The target is a bacterial acyl-CoA thioesterase, an enzyme that hydrolyzes thioesters of coenzyme A. Its binding site combines an exposed β-strand, a neighboring helix and a largely hydrophobic patch.

Target sequence, possibly one domain of the protein: MADLSENPDFEFQVLESHLDSFGHVNNANYLRLFEDARWELMTSRGYGLKEVHSRKIGPVLLECSLKFRKELKNREHVKIRTAVLSNNGKITTLRQTMINEKGEEACIGDFTFGLFDLNARKLIEYTPEWKFVLGI

Starting 67-residue minibinder: GPYVERTLRFRFLNDPAATPSVFGEVRLRAMRRLAEAAFRAAARSPDPIVTLEAGGLSAEVELRRRR

Predicted starting complex, target first:
């Protein structure tokens, strides 16, 4: 499977429901939109929610960081680009970048995951299926 | 606004084996509440970095002001 950087960007439009009372995108909605992009990517590579449940193996968020550099405007079209920032075969950090209509990096999110076996209830080394999702 | 850059960092303080959350989705409401509190605290603090903890979650906010 191709490197994550070769995937099409995830696209969305800022909607009124994303905004707080001051007209700014709520921080939780940044997290939700980044997560939507990750689910689209995983699902397109055969590891959607159905597969997480049937395999009983899925990614678990360990930490994340967001840098807010530019405001996103109401009704603006935004792209989310996702790439592997680092990986050691057990822990991966994905960098997701929201790119505004001017081409600026408006928000940068780094999301660190481990792979979790729901039955054994522990972090495990990557499976072939998960390696395929990450393109590693 | 008055900031060049705002940074928000979350760390999960609980063992992931004890309370697993695929992609963290089930914890978004708690993350939102803690982040909002952390941003408010940071805006009122002379310290450029403020950390709040609640419910096994740590949120750190750093505000870099325009000068």
């Amino acid at each position: 499977m191709a490197d994550l950087s070769e995937n099409p960007d995830f696209e969305f439009q800022v909607l009124e429901s994303h905004l707080d009372s001051f007209g700014h995108v709520n921080n939780a909605n940044y997290l939700r939109l980044f997560e939507d992009a990750r689910w689209e990517l995983m699902t397109s590579r055969g590891y959607g929610l159905k597969e997480v449940h049937s395999r009983k193996i899925g990614p678990v968020l360990l930490e994340c960081s967001l840098k807010f550099r530019k405001e996103l405007k109401n009704r603006e079209h935004v792209k989310i680009r996702t790439a592997v920032l680092s990986n050691n075969g057990k822990i991966t950090t994905l960098r997701q970048t929201m790119i505004n209509e001017k081409g600026e990096e408006a928000c940068i999110g780094d999301f660190t995951f481990g792979l979790f076996d729901l039955n054994a209830r522990k972090l495990i080394e990557y499976t072939p299926e998960w390696k395929f999702v990450l393109g590693i | 606004g008055p900031y060049v850059e705002r940074t928000l960092r979350f760390r999960f303080l609980n063992d992931p084996a004890a309370t697993p959350s695929v992609f963290g989705e089930v914890r978004l409401r708690a993350m939102r509440r803690l982040a909002e509190a952390a941003f408010r605290a940071a805006a009122r603090s002379p310290d450029p970095i403020v950390t709040l903890e609640a419910g096994g979650l740590s949120a750190e906010v750093e505000l870099r002001r325009r000068r």

The binder's first strand pairs with the target's backbone at Leu62, Cys64, Leu66 and Phe68. A binder loop then reaches target Pro59 and Phe116, and the binder's helix lies against target Ala28 and Leu31. All complexes here are modeled, and the binding outcomes drawn from them are predicted, not measured. Each variant is built on, and compared with, the baseline, meaning the best design so far.

## Variant 1: positions 24 and 39

The binder changes p.Gly24Pro/p.Phe39Leu rank far lower than the baseline. In the binder's helix, Phe39 rests against target Phe68, whereas leucine only grazes target Asn27. In the binder's loop, proline loses glycine's faint contact with target Leu61. Lost aromatic packing or a constrained loop could each be responsible.

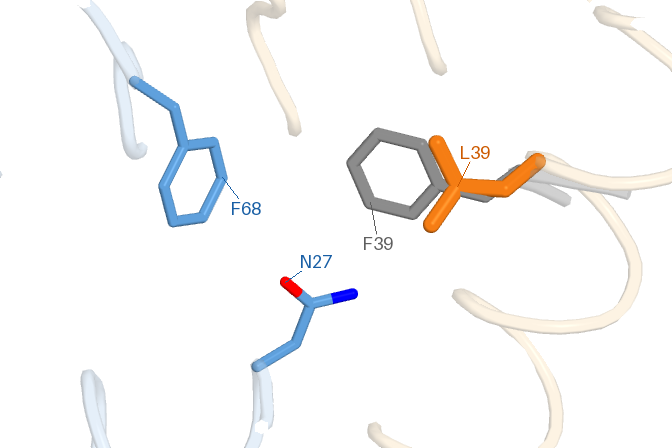
Binder p.Phe39Leu, with the old side chain in gray, the new one in orange, and target Asn27 and Phe68 in blue. Dashes in these pictures mark polar contacts in a single prediction; the text follows the consensus of the predictions, so the two can differ.

## Variant 2: positions 6 and 7

With p.Arg6Val/p.Thr7Glu, predicted affinity decreases sharply. On the binder's strand, Val6 keeps the backbone hydrogen bond to target Phe68, but packing against that ring disappears at both binder positions 6 and 39. Binder Glu7 retains contact with target Lys67 and adds Ser65. Uncovering the ring may be the cost, though neither change is isolated.

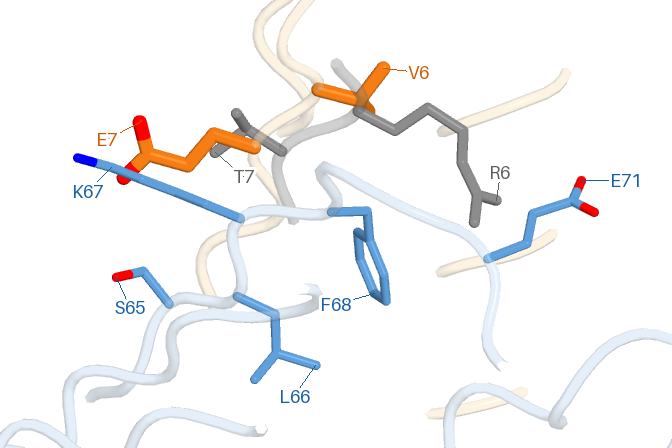
Binder p.Arg6Val/p.Thr7Glu beside target Ser65, Lys67, Phe68 and Glu71.

## Variant 3: position 9

The p.Arg9Pro variant comes out far behind in the prediction. Binder Arg9 lies against target Ser65, but with proline the binder cannot be placed reliably. Proline lacks an amide hydrogen and restricts the backbone, so it probably distorts the pairing strand.

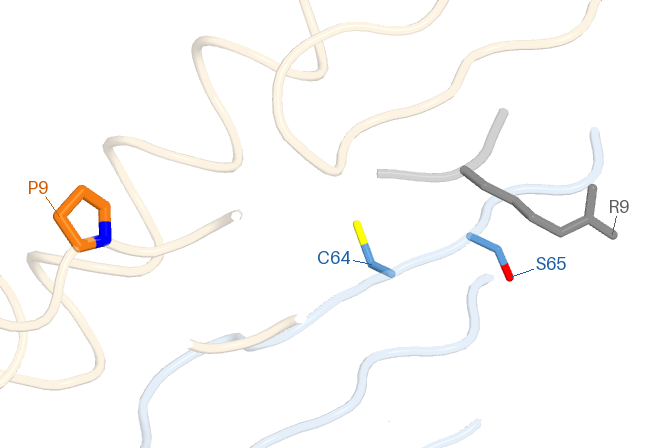
Binder p.Arg9Pro, overlaid on the earlier pose, near target Cys64 and Ser65.

## Variant 4: position 4

Making p.Val4Gln leaves the ranking about the same. Either side chain at this strand position only brushes target Phe68 and Arg69, which may explain why added polarity matters little.

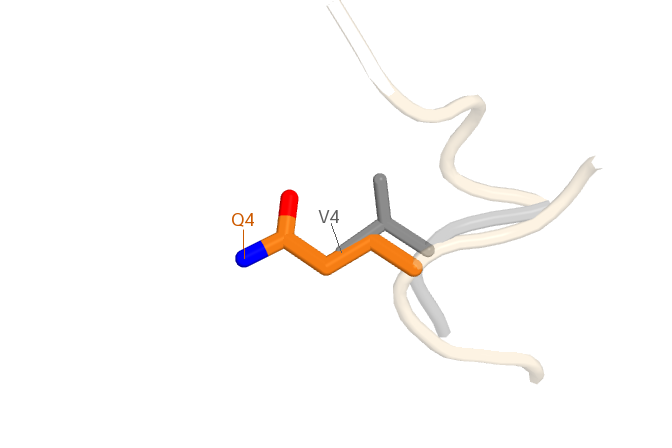
Binder p.Val4Gln, with no target residue close enough to draw.

## Variant 5: position 25

Predicted affinity holds steady with p.Glu25Asn. In the binder's helix, a marginal contact with target Glu35 becomes a hydrogen bond from the backbone. Neither that bond nor removing a negative charge near an acid brings an evident benefit.

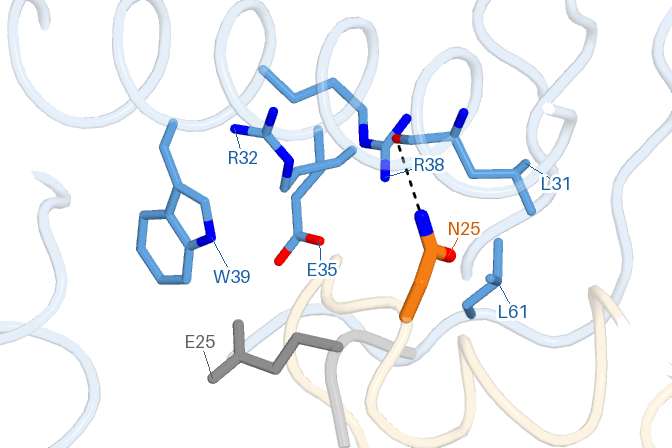
Binder p.Glu25Asn near target Arg32, Glu35, Arg38 and Trp39.

## Variant 6: position 30

The p.Ala30Arg variant ranks about level with the baseline. Neither residue at this helix position touches the target consistently, so the added charge seems to find no partner.

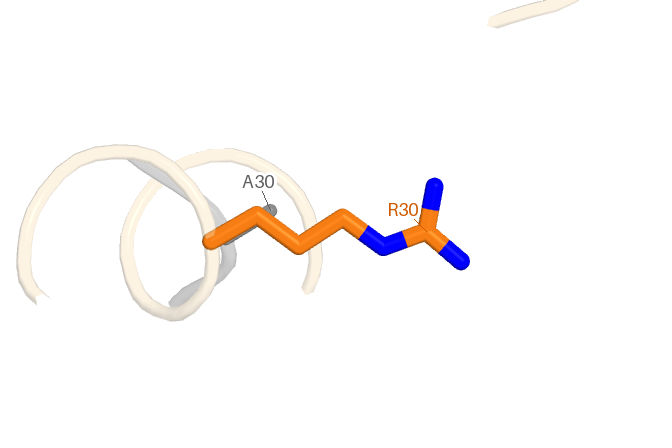
Binder p.Ala30Arg, with no target residue near enough to show.

## Variant 7: position 21

With p.Ser21Met, the prediction hardly moves. Serine in the binder's loop skims target Pro59, Val60 and Leu61, while the longer, nonpolar methionine settles against that proline. A new contact need not improve a design, and the starting sequence remains the baseline.

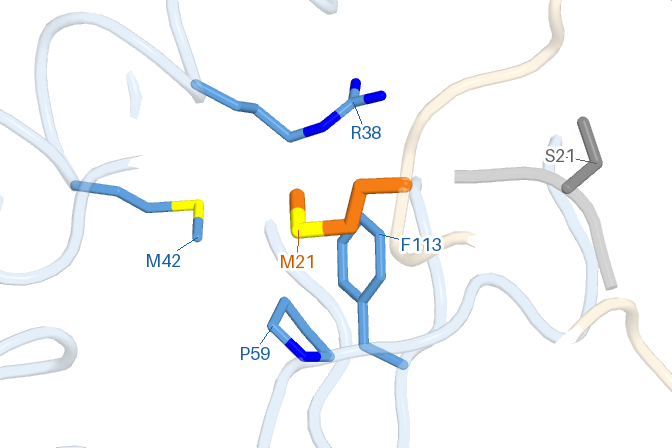
Binder p.Ser21Met, with the old binder overlaid on the new pose, near target Arg38, Met42, Pro59 and Phe113.

## Variant 8: positions 5 and 12

A binder carrying p.Glu5Asp/p.Phe12Leu is predicted to bind more weakly. Its Asp5 preserves the salt bridge to target Arg69. Its Leu12 still pairs with and touches target Leu62, but gives up phenylalanine's reach to target Leu61 and Glu63. Binder Leu8 also leaves target Phe68. Thinner packing along the strand is a plausible cause, with either change potentially contributing.

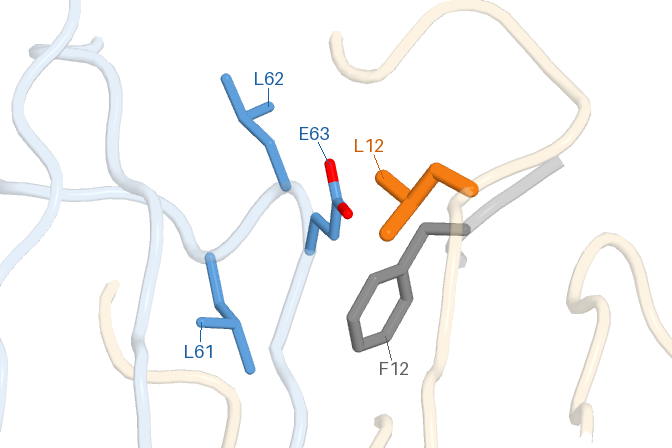
Binder p.Phe12Leu beside target Leu61, Leu62 and Glu63.

## Variant 9: position 31

The single change p.Met31Ala ranks lower. Methionine extends from the binder's helix to target Leu31, while alanine makes no lasting contact, and binder Leu8 loses target Phe68. This suggests that the position needs a side chain long enough to reach the nonpolar surface.

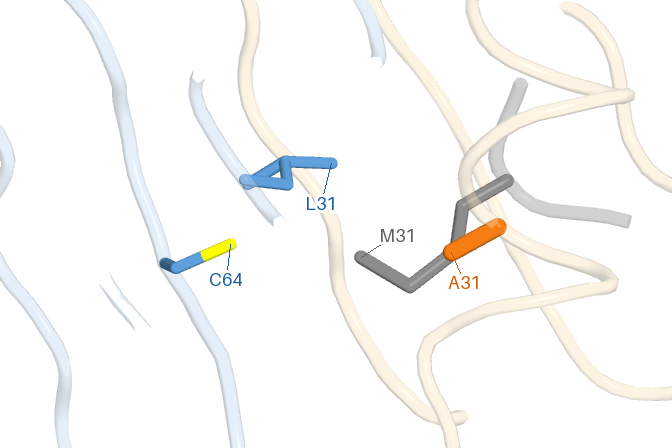
Binder p.Met31Ala opposite target Leu31 and Cys64.

## Variant 10: positions 10 and 22

With p.Phe10Leu/p.Val22Pro, predicted affinity increases, and both changes enter the baseline. Binder Leu10 keeps the backbone bond and packing with target Cys64 and also reaches target Leu31. Binder position 22 trades target Trp39 for Phe116 and Leu118.

The pose shifts too: binder Pro16 meets target Val60, binder Phe23 meets target Val52, and the backbone of binder Thr19 bonds to target Arg121, although some strand packing is lost. Leucine may fit better while proline steadies the loop, but the credit belongs to the pair.

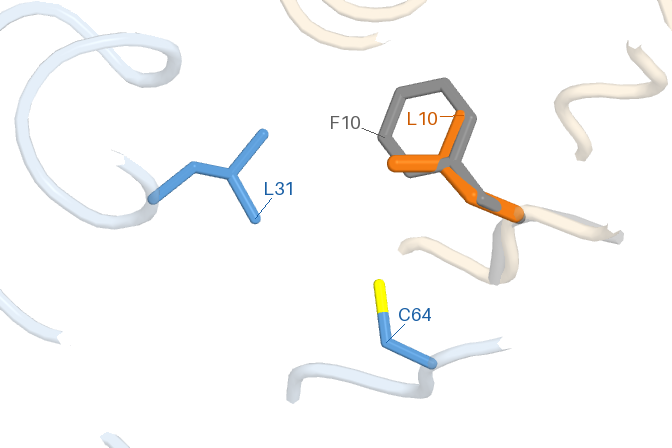
Binder p.Phe10Leu beside target Leu31 and Cys64.

## Variant 11: position 6

The p.Arg6Phe variant falls behind in the prediction. Phenylalanine maintains the backbone bond and packing with target Phe68 but cannot replace arginine's salt bridge to target Glu71. Binder Thr7 also loses target Lys67. These losses, with nothing to offset them, may explain the decline.

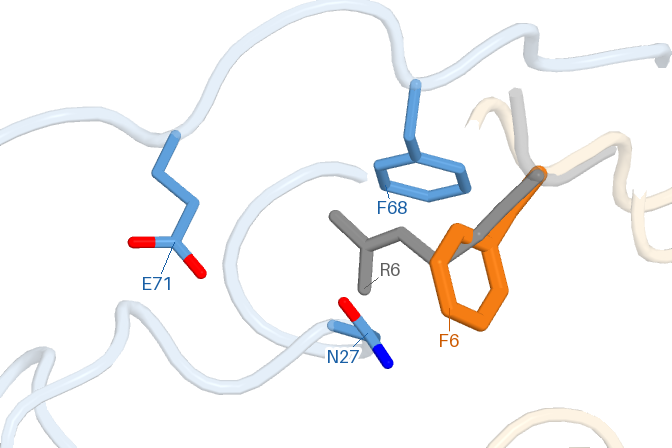
Binder p.Arg6Phe near target Asn27, Phe68 and Glu71.

## Variant 12: positions 10 and 31

Combining p.Leu10Phe/p.Met31Tyr gives a design predicted to bind much more weakly. Restoring binder Phe10 removes that position's contact with target Leu31, while binder Tyr31 touches target Leu31 and Leu61 as methionine does. Binder Phe23 loses target Val60. Two bulky rings may crowd this region, though their effects cannot be separated.

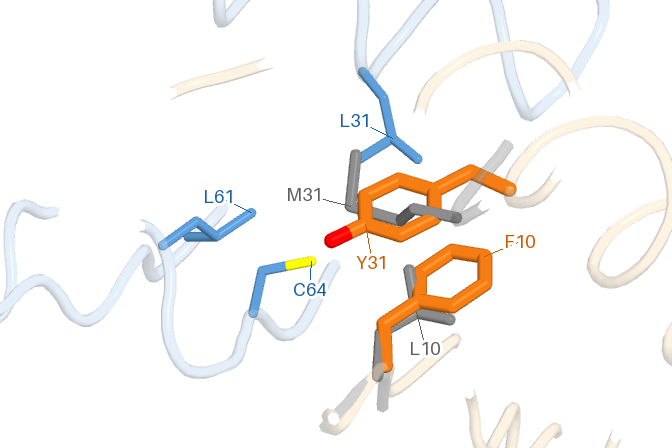
Binder p.Leu10Phe/p.Met31Tyr around target Leu31, Leu61 and Cys64.

## Variant 13: position 5

After p.Glu5Ser, the ranking is essentially unchanged. The short, neutral serine gives up both the salt bridge to target Arg69 and the contact with target Lys67. Such a bridge may be worth little when water competes for its charges.

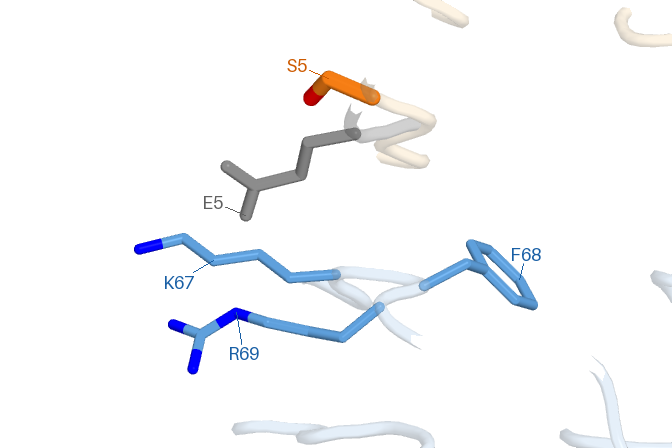
Binder p.Glu5Ser near target Lys67, Phe68 and Arg69.

## Variant 14: positions 5 and 7

The pair p.Glu5Gln/p.Thr7Gln comes out roughly even in the prediction. Binder Gln5 has no stable partner, while binder Gln7 takes over threonine's contact with target Lys67. The bridge to target Arg69 again looks dispensable.

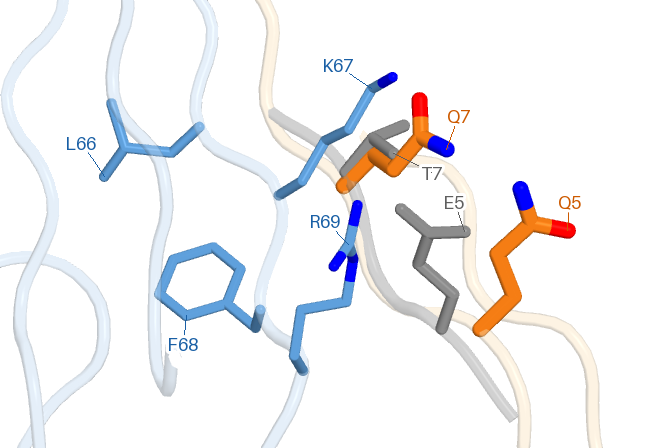
Binder p.Glu5Gln/p.Thr7Gln along target Leu66, Lys67, Phe68 and Arg69.

## Variant 15: position 32

The p.Arg32Met variant is predicted to bind more tightly and becomes the baseline. Arginine in the binder's helix forms a salt bridge with target Glu35, but sits near the target's own positively charged Arg32. Methionine keeps the contacts with target Ala28, Leu31 and Arg32 and adds Asn29. Relieving repulsion while preserving packing probably outweighs losing the bridge and binder Phe23's contacts with target Ile57 and Val60.

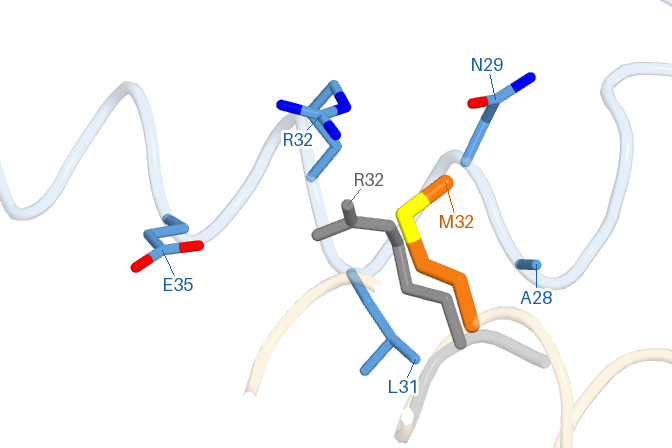
Binder p.Arg32Met facing target Ala28, Asn29, Leu31, Arg32 and Glu35.

## Variant 16: position 35

Predicted affinity stays about the same with p.Ala35Thr. Alanine in the binder's helix just grazes target Leu31, whereas the larger threonine meets target Asn27 and Ala28. Binder Met32 meanwhile loses target Leu31, so gain and loss may cancel.

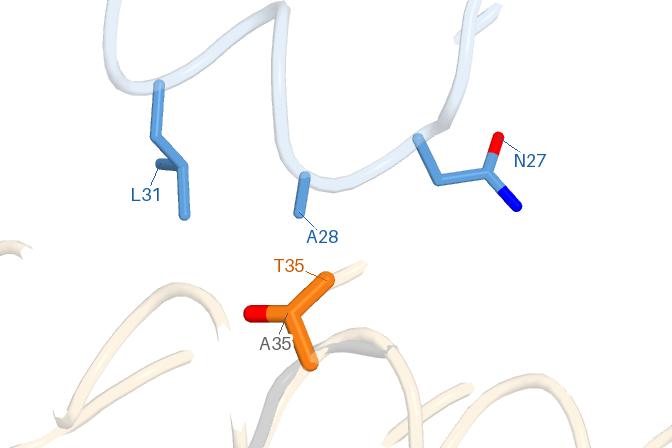
Binder p.Ala35Thr beside target Asn27, Ala28 and Leu31.

## Variant 17: positions 1 and 6

The changes p.Gly1Ser/p.Arg6Ala rank alongside the baseline. Binder Ala6 keeps the backbone bond and packing with target Phe68, but loses arginine's polar links to target Asn27 and Glu71. Binder Ser1 gains a hydrogen bond to that glutamate and may compensate, so arginine appears replaceable in this combination.

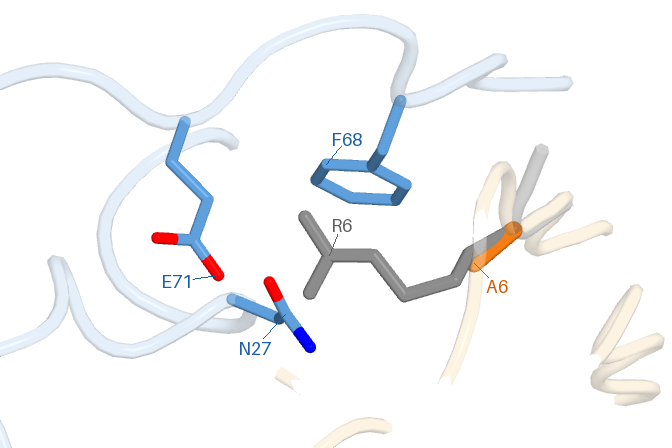
Binder p.Arg6Ala near target Asn27, Phe68 and Glu71.

## The final design

Variant 15 is the best overall. It carries p.Phe10Leu/p.Val22Pro/p.Arg32Met, ranks far higher than the start and has a confidently predicted interface.

Final sequence: GPYVERTLRLRFLNDPAATPSPFGEVRLRAMMRLAEAAFRAAARSPDPIVTLEAGGLSAEVELRRRR

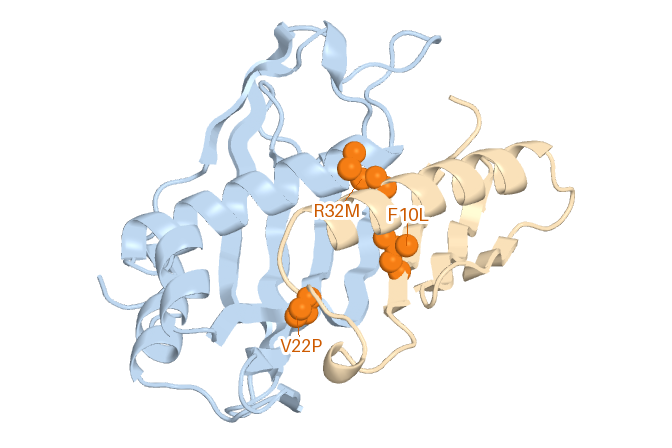
The final complex, with the target in pale blue, the binder in pale orange and side chains that differ from the start as orange spheres.

The predictions favor a binder strand whose positions 6, 8, 10 and 12 pair with the target's backbone. Arg6 and Phe12 suit that strand, and binder Phe39 helps cover target Phe68, although neither phenylalanine is tested alone. Around target Leu31, flexible nonpolar side chains fare best: leucine at binder position 10 and methionine at 31 and 32. In the binder's loop, Pro22, favored together with Leu10, joins Phe23 against the hydrophobic patch at target Phe116.

Binder positions 4, 5, 21, 25, 30 and 35 tolerate the single changes tried. The predictions argue against proline in the middle of the pairing strand, phenylalanine at binder position 6, alanine at 31, aromatic rings at both 10 and 31, and a positive charge at 32 facing the target's Arg32.